A methionine lies on the face of a helix, flanked by a glycine and an isoleucine, with charged side chains close by. It marks the middle of our site on the target, a eukaryotic AAA ATPase AAA+ lid domain-containing protein.

Target sequence: MGRRRIDRKIEIPLPNEVARMEILKIHAQPIRKHGEIDYEAIVKLTEGFNGADLRNVCTEAGMFAIRDERDYCVQEDFLKGSRKLQDAKKHYDDV

Starting design, a 72-residue minibinder: EEEEEEAEEILEALDAMSDRVFKRMIPIMPEIRNNKNLSPDERAEARAAVDELEEENDEIIRLRFAVEADSQ

The two are predicted to dock like this:
């Protein structure tokens, strides 16, 4: 039963701060932004996040801007998105 | 071992759904700029589309974290 498809049981390690910053920049790239975005601050709020979580931070940031009727994100939008996912993650980790 | 593969398949599916929500969100932002020329009914439709995406995204996030918590 050779399972080449299991493919060594890959668990990709969680990205470190440098990797998380790069992942955030990649996902934030298509989002119009106003002002400087301090990705380092966002990274500090995203400890334990994988790449999908970081994309969700950007998605939530976009949603915050849209709710405020803006076609651009600002730093606070990304910080709010990070906190929202952090709170959601804590809910399942604590229960 | 099959349980780990099933969780990975579920997470992969949820990741693809998240990607789709993100990609659908991006073009809505420039529509907000054009919102000034929309009728009240057209604005309501645009708002409903955003609300639908937010609801879908929130559910995906909830499910993904729940699966991750259960898979340890």
């Amino acid at each position: 039963m050779g399972r080449r498809r299991i493919d060594r049981k890959i668990e990709i390690p969680l990205p470190n701060e440098v990797a998380r910053m790069e992942i955030l920049k990649i996902h934030a790239q298509p989002i119009r932004k106003h002002g400087e975005i301090d990705y380092e601050a966002i990274v500090k709020l995203t400890e334990g996040f994988n790449g999908a979580d970081l994309r969700n931070v950007c998605t939530e940031a976009g949603m915050f801007a849209i709710r405020d009727e803006r076609d651009y994100c600002v730093q606070e939008d990304f910080l709010k998105g990070s906190r929202k996912l952090q709170d959601a993650k804590k809910h399942y980790d604590d229960v | 071992e099959e349980e780990e593969e099933e969780a990975e398949e579920i997470l992969e599916a949820l990741d693809a759904m998240s990607d789709r929500v993100f990609k659908r969100m991006i073009p809505i932002m420039p529509e907000i700029r054009n919102n000034k020329n929309l009728s009240p009914d057209e604005r309501a439709e645009a708002r409903a589309a955003v609300d639908e995406l937010e609801e879908e995204n929130d559910e995906i996030i909830r499910l993904r974290f729940a699966v991750e918590a259960d898979s340890q």

The binder's first helix covers the target's Arg55, Pro30 and Ile66, its second runs from Arg67 to Tyr92, and both touch that methionine, Met63. Nothing here is measured: every structure is modelled, and every effect on binding is a computational judgement of the modelled interface. Each variant edits the best binder so far, which we call the template.

Which direction does predicted binding move with Met25→Val? This first-helix methionine rests on the target's Thr59, Gly62, Met63 and Ile66.

Result: Downward, so the template stays. Valine keeps Gly62 and Met63 but loses Thr59 and Ile66. A short, branched side chain probably cannot span the shallow surface beside the glycine.

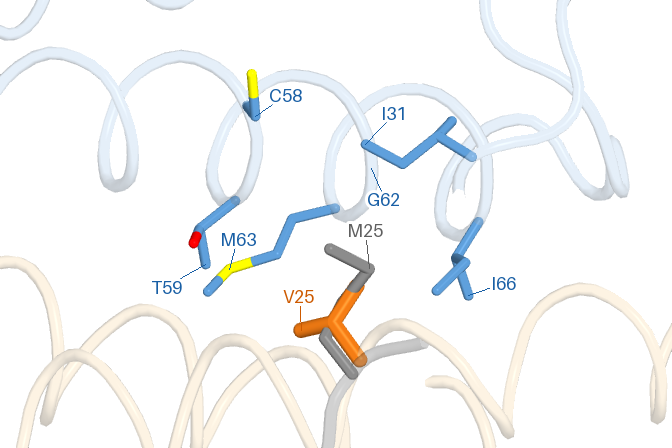
Met25→Val near the target's Thr59, Gly62, Met63 and Ile66, with the old side chain gray, the new one orange and target residues blue. Throughout, dashed lines are the polar contacts of just the one model drawn; the description keeps to bonds found in a majority of the models.

Does modelled binding get worse or better with Ile28→Leu? The first-helix isoleucine leans on the target's Ile66.

Result: Most likely neither, and Ile28 remains. Leucine only grazes Ile66, which suggests that this contact is a minor one.

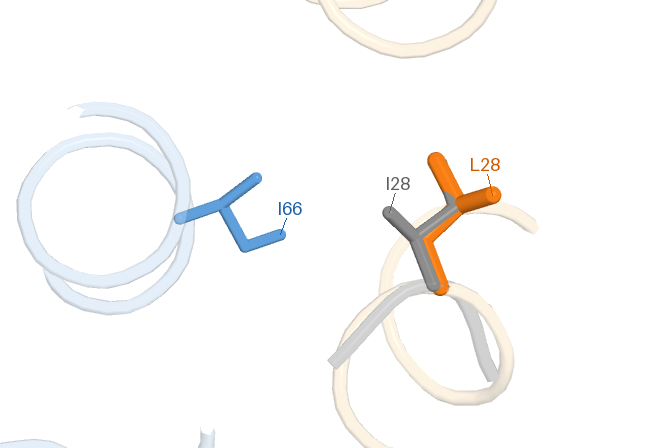
Ile28→Leu beside the target's Ile66.

How does Ile26→Leu compare with the template in predicted affinity? Ile26, also on the first helix, touches the target's loop residues Pro30 and Ile31.

Result: It matches the template closely and is not kept. Leucine lets go of Ile31 but holds Pro30, and that much nonpolar contact may be enough.

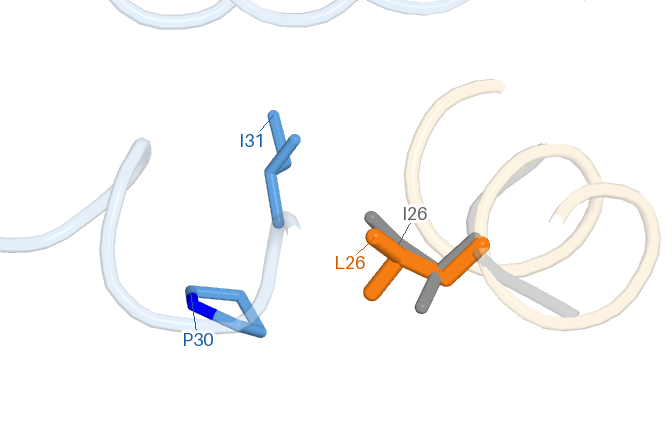
Ile26→Leu with the target's Pro30 and Ile31.

Should we expect Val21→Leu/Met29→Gln to gain binding? On the first helix, Val21 brushes the target's Thr59 and Met63, while Met29 nestles among its Ile31, Ile66, Asp71 and Tyr72.

Result: No, it is predicted to lose binding, and we drop it. Leu21 finds no lasting contact, and Gln29 keeps only Ile66 and Asp71. A polar amide may suit this largely nonpolar niche poorly, though either edit could be responsible.

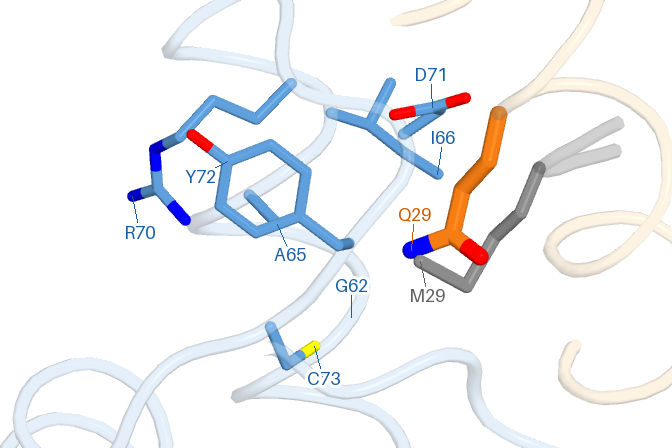
Met29→Gln near the target's Ile66, Asp71 and Tyr72.

Which way does Glu54→Gln shift computed binding? This second-helix glutamate lies against the target's Met63 and forms a salt bridge with its Arg67.

Result: Upward, and this becomes the template. Glutamine gives up the salt bridge but touches both residues and hydrogen-bonds to the target's Glu60. An amide can donate a hydrogen bond where a carboxylate cannot, so the edit probably turns an unfriendly acidic neighbour into a partner.

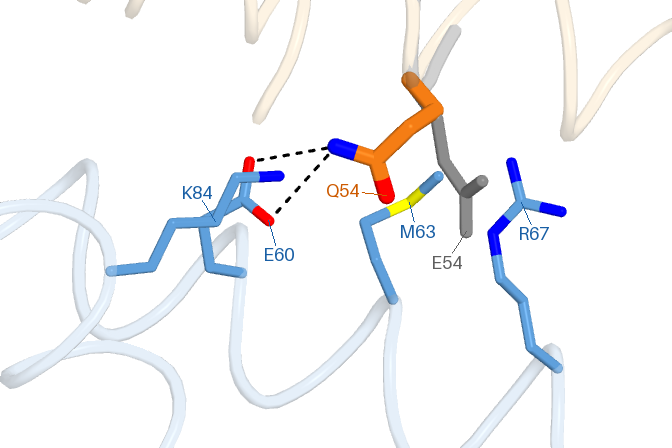
Glu54→Gln among the target's Glu60, Met63 and Arg67.

Is Arg43→Tyr/Asp58→Arg expected to bind worse or better? On the second helix, Arg43 pairs with the target's Glu69, and Asp58 pairs with its Lys84 while sitting near the like charge of Glu60.

Result: Far worse, by the prediction, so both are discarded. Tyr43 hydrogen-bonds to Glu69, Arg58 has no stable partner, and the binder's Gln54 loses its bond to Glu60. The lost salt bridges plausibly contribute, but we cannot divide the cost between the edits.

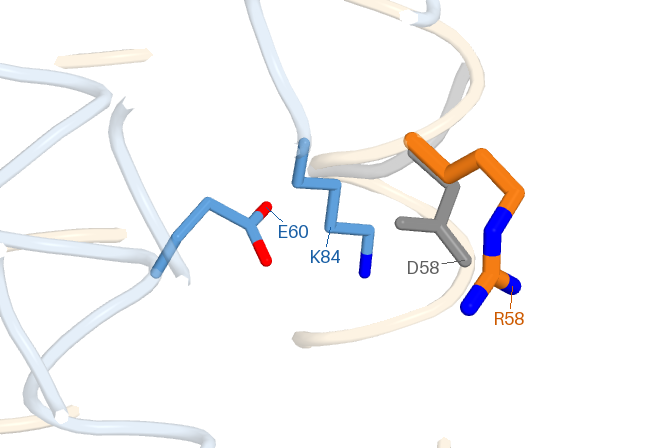
Asp58→Arg near the target's Glu60 and Lys84.

How does the modelled affinity of Ser71→Glu stand against the template's? Ser71, at the end of the second helix, makes no regular contact with the target.

Result: The two are about level, and the serine stays. Glutamate finds no partner either, which probably explains the indifference.

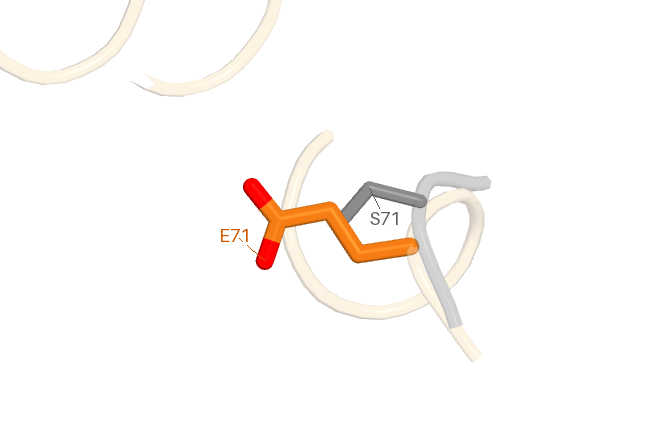
Ser71→Glu, with no target residue close enough to draw.

Does Glu4→Leu/Ile26→Lys count as a predicted gain in binding? Glu4, early in the first helix, has no settled contact, while Ile26 covers the target's Pro30 and Ile31.

Result: No, it is a predicted loss and is set aside. Leu4 stays unengaged, Lys26 hardly reaches Pro30, and the binder's Phe22 leaves the target's His27. Since leucine is tolerated at 26, a charge on this nonpolar patch is a reasonable suspect, although it is not tested alone.

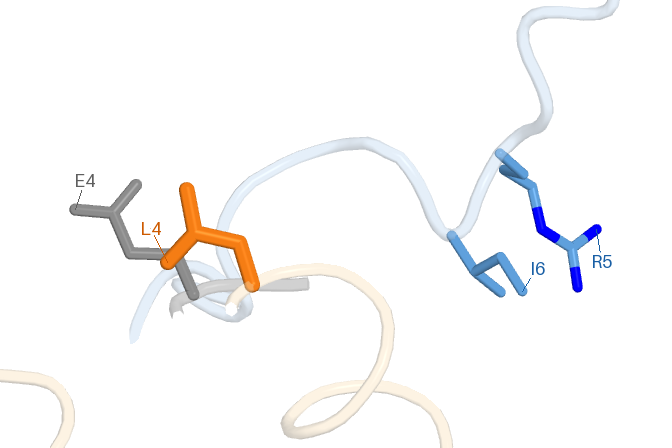
Glu4→Leu near the target's Arg5 and Ile6.

Where does predicted binding go with Asn57→His/Gln72→Arg? Asn57, on the second helix, hydrogen-bonds to the target's Glu60, and Gln72, the binder's last residue, touches nothing consistently.

Result: Upward, and both edits enter the template. His57 hydrogen-bonds to the target's Asn56 and Glu60 and lies against both, as well as Thr59. Arg72 has no steady partner here. A ring that adds packing while keeping polar bonds is the likelier explanation, but the pair is judged together.

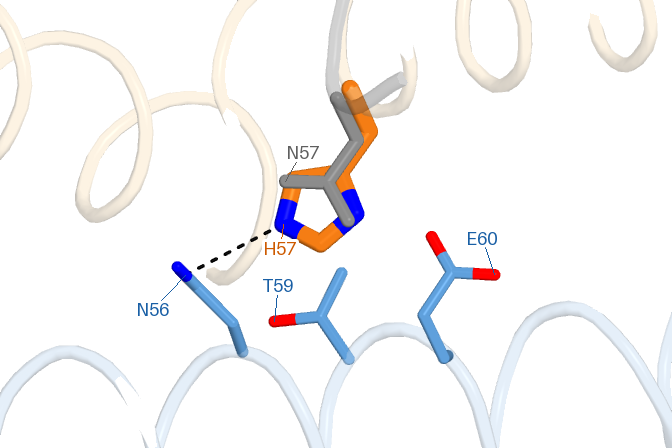
Asn57→His with the target's Asn56, Thr59 and Glu60.

Does Phe65→Trp make computed binding worse or better? This second-helix ring sits among the target's Asp53, Leu85, Ala88, Lys89 and Tyr92.

Result: Most likely neither, so Phe65 stays. Tryptophan keeps much the same neighbours, reaches the target's Phe49 and hydrogen-bonds to the backbone of Leu85. There seems to be room for a larger ring, but no reward for it.

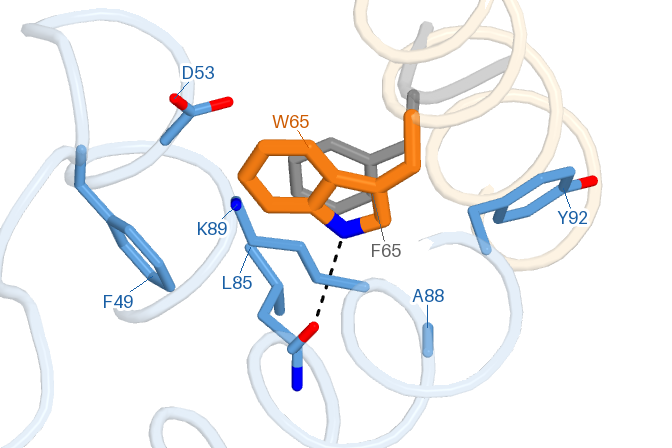
Phe65→Trp among the target's Phe49, Asp53, Leu85, Ala88, Lys89 and Tyr92.

How does Ser18→Leu/Ile26→Leu compare in expected affinity? In the current template, the first helix's Ser18 hydrogen-bonds to the target's Arg55, and Ile26 touches its Pro30.

Result: It comes out about equal and is not adopted. Leu26 stays on Pro30, while Leu18 exchanges the hydrogen bond for packing against the target's Asn56, perhaps an even trade.

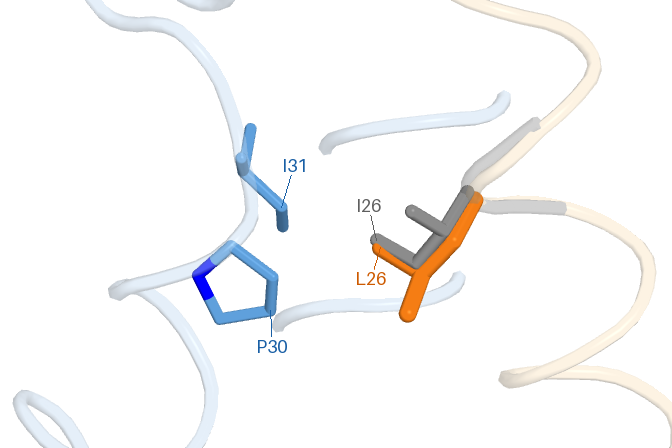
Ile26→Leu beside the target's Pro30 and Ile31.

Should Ser18→Leu/Arg64→Lys be considered a gain in modelled binding? Ser18 still bonds to the target's Arg55, and Arg64, on the second helix, only skims its Asn50, Ala52, Asp53 and Asn56.

Result: Yes, it is predicted to gain, and we carry both edits forward. Leu18 again lies against Asn56, and Lys64 forms a salt bridge with Asp53. Because the previous variant with Leu18 is neutral, the lysine may matter more, though neither edit is tried alone.

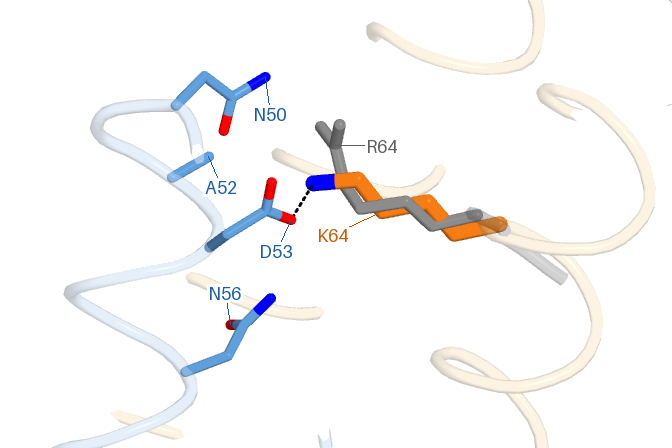
Arg64→Lys near the target's Asn50, Ala52, Asp53 and Asn56.

Which direction does computed binding take with Pro30→Arg/Arg33→Thr? On the first helix, the binder's Pro30 grazes the target's Asp71, and Arg33 forms a salt bridge with that aspartate despite the target's nearby Arg32.

Result: Downward, leaving the template as it is. Thr33 touches the target's Glu69, Arg70 and Asp71 and bonds to the Asp71 backbone, but the salt bridge is gone. Arg30 now sits near Arg32, so the pair probably keeps a repulsion while giving up an attraction.

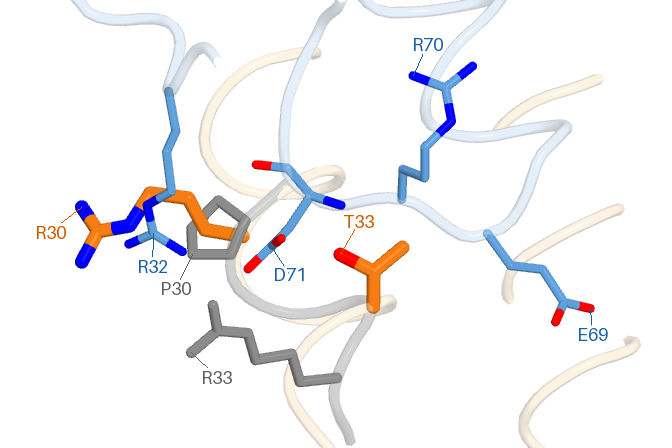
Pro30→Arg/Arg33→Thr near the target's Arg32, Glu69, Arg70 and Asp71.

Is predicted binding worse or better with Asn37→Pro? Asn37, late in the first helix, has no persistent target contact.

Result: Worse, most likely, and it is dropped. Proline makes no contact either, so its own contacts cannot explain the loss. Its rigid backbone may shift the helices: the binder's Met25 and Leu53 leave the target's Met63, while Val50 and His57 move onto it.

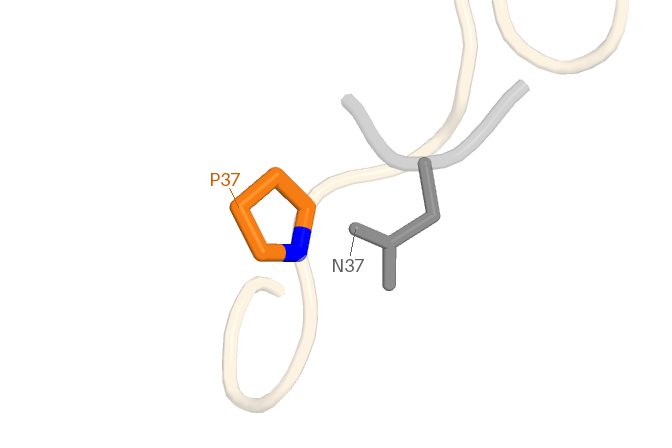
Asn37→Pro, with the old binder laid onto the new pose and no target residue close enough to draw.

How does Met29→Leu/Arg72→Gln measure up in predicted affinity? Met29 touches the target's Ile31, Gly62, Ile66, Asp71 and Tyr72, and Arg72 now pairs with its Asp93, near the like charge of Lys89.

Result: It matches the template closely, and the template stands. Leu29 keeps only Ile66 and Asp71, and Gln72 has no steady partner. Gln29 keeps those same contacts in an earlier pair predicted to be weaker, so nonpolar character may matter more here than reach. The terminal salt bridge looks dispensable.

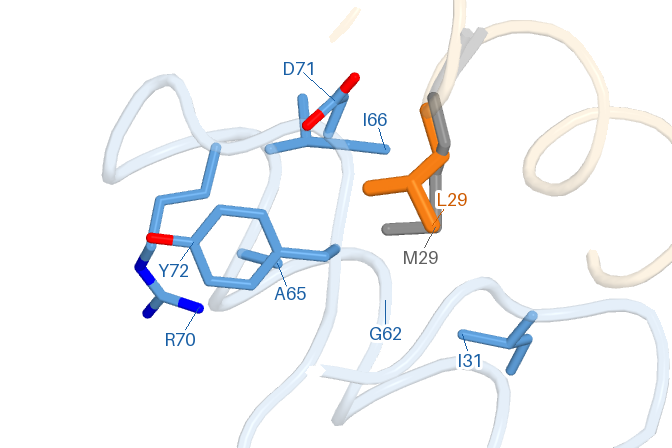
Met29→Leu among the target's Ile31, Gly62, Ile66, Asp71 and Tyr72.

Would Met25→Ile/Phe65→Met be expected to gain binding? Met25 spans the target's Thr59, Gly62, Met63 and Ile66, and Phe65 rests on its Ala88, Lys89 and Tyr92.

Result: No, predicted binding falls, and neither edit is kept. Met65 retains those neighbours without a ring, while Ile25, like valine before it, misses Ile66. This fits a need for reach at 25, though the lost ring may also count.

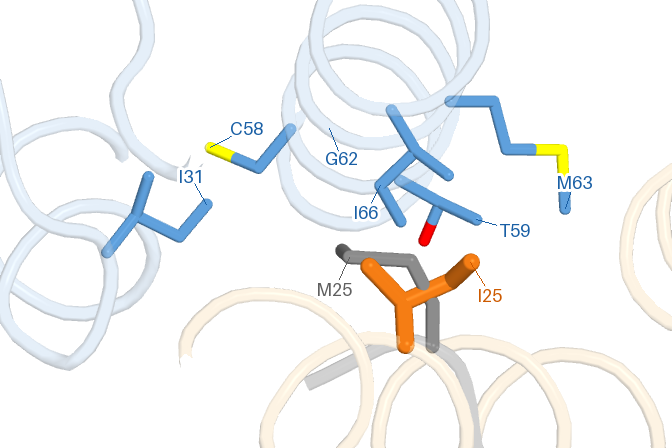
Met25→Ile near the target's Thr59, Gly62, Met63 and Ile66.

Which way does modelled binding move with Leu53→Pro/Phe65→Leu? Leu53, in the middle of the second helix, touches the target's Met63, and Phe65 lies on its Ala88, Lys89 and Tyr92.

Result: Steeply downward, so we discard the pair. Leu65 keeps the same partners, but Pro53 scarcely reaches Met63. Proline cannot donate the backbone hydrogen bond a helix needs, making it the natural suspect, although the edit at 65 is not cleared.

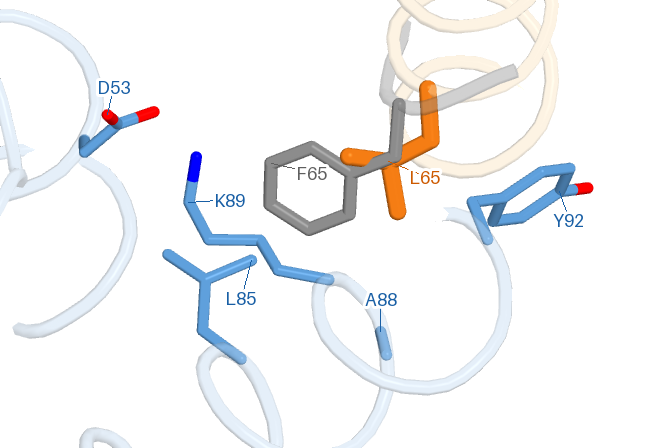
Phe65→Leu near the target's Ala88, Lys89 and Tyr92.

Does Ile32→Trp/Asp51→Tyr leave expected binding worse or better? Ile32, on the first helix, fits against the target's Ile66, Glu69, Arg70 and Asp71, while Asp51, on the second, forms a salt bridge with its Arg67.

Result: Worse, most likely, and the template holds. Trp32 keeps only Ile66 and Glu69, and Tyr51 lies against Arg67 with no charge to offer. Either a poor fit at the loop or the missing salt bridge could account for it.

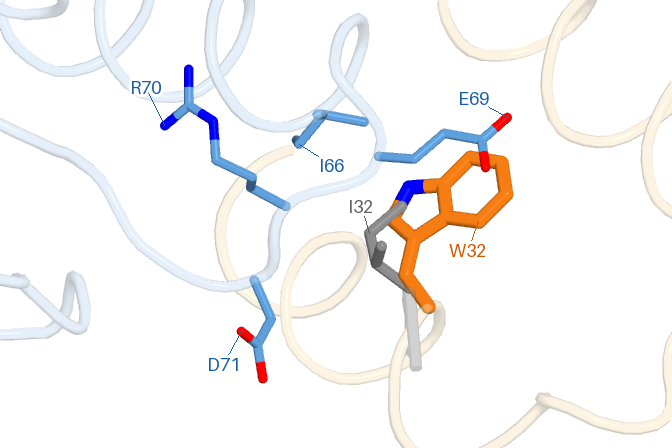
Ile32→Trp beside the target's Ile66, Glu69, Arg70 and Asp71.

How does Leu18→Ile/Asp51→Tyr compare with the template in computed affinity? Leu18 lies on the target's Asn56, and Asp51 pairs with its Arg67.

Result: It falls far short in the prediction and is rejected. Ile18 still touches Asn56, but Tyr51 has no lasting contact, and the binder's Asp15 loses its backbone hydrogen bond to the target's Arg55. Both variants with Tyr51 lose the Arg67 salt bridge and fare worse, which implicates that edit without isolating it.

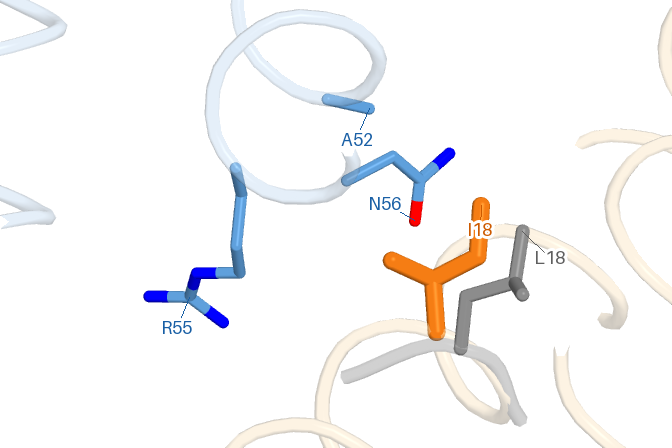
Leu18→Ile near the target's Ala52, Arg55 and Asn56.

The best design overall carries Ser18→Leu/Glu54→Gln/Asn57→His/Arg64→Lys/Gln72→Arg. It is predicted to bind far better than the start, and its interface is modelled with confidence.

Final design: EEEEEEAEEILEALDAMLDRVFKRMIPIMPEIRNNKNLSPDERAEARAAVDELQEEHDEIIRLKFAVEADSR

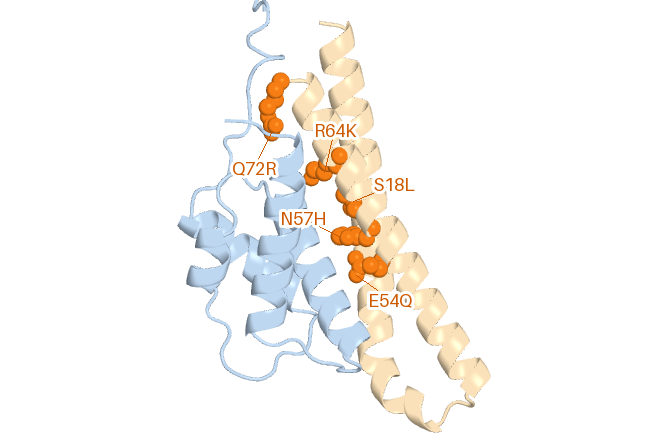
The whole final complex, with the target pale blue, the binder pale orange and the side chains that differ from the start as orange spheres.

So what does this target want? The predictions favor nonpolar cover over its Thr59, Gly62, Met63 and Ile66, especially from a long, unbranched methionine at binder position 25. The binder's Phe22, Ile32 and Leu53 extend that cover, and leucine appears tolerable at 26, 28 and 29. At 65, facing the target's Tyr92, either phenylalanine or tryptophan serves.

Around this core, the predictions favor hydrogen-bond donors facing the target's Glu60: glutamine at 54, the one gain traced to a single edit, and probably histidine at 57. They also favor keeping complementary charges, with the binder's Asp19, Arg33, Asp51, Asp58 and Lys64 meeting the target's Arg55, Asp71, Arg67, Lys84 and Asp53 respectively, though none of these bridges is tested alone. They argue against branched residues at 25 and proline within the helices and, less certainly, against polar residues at 26 or 29 and bulky aromatics at 32 or 51.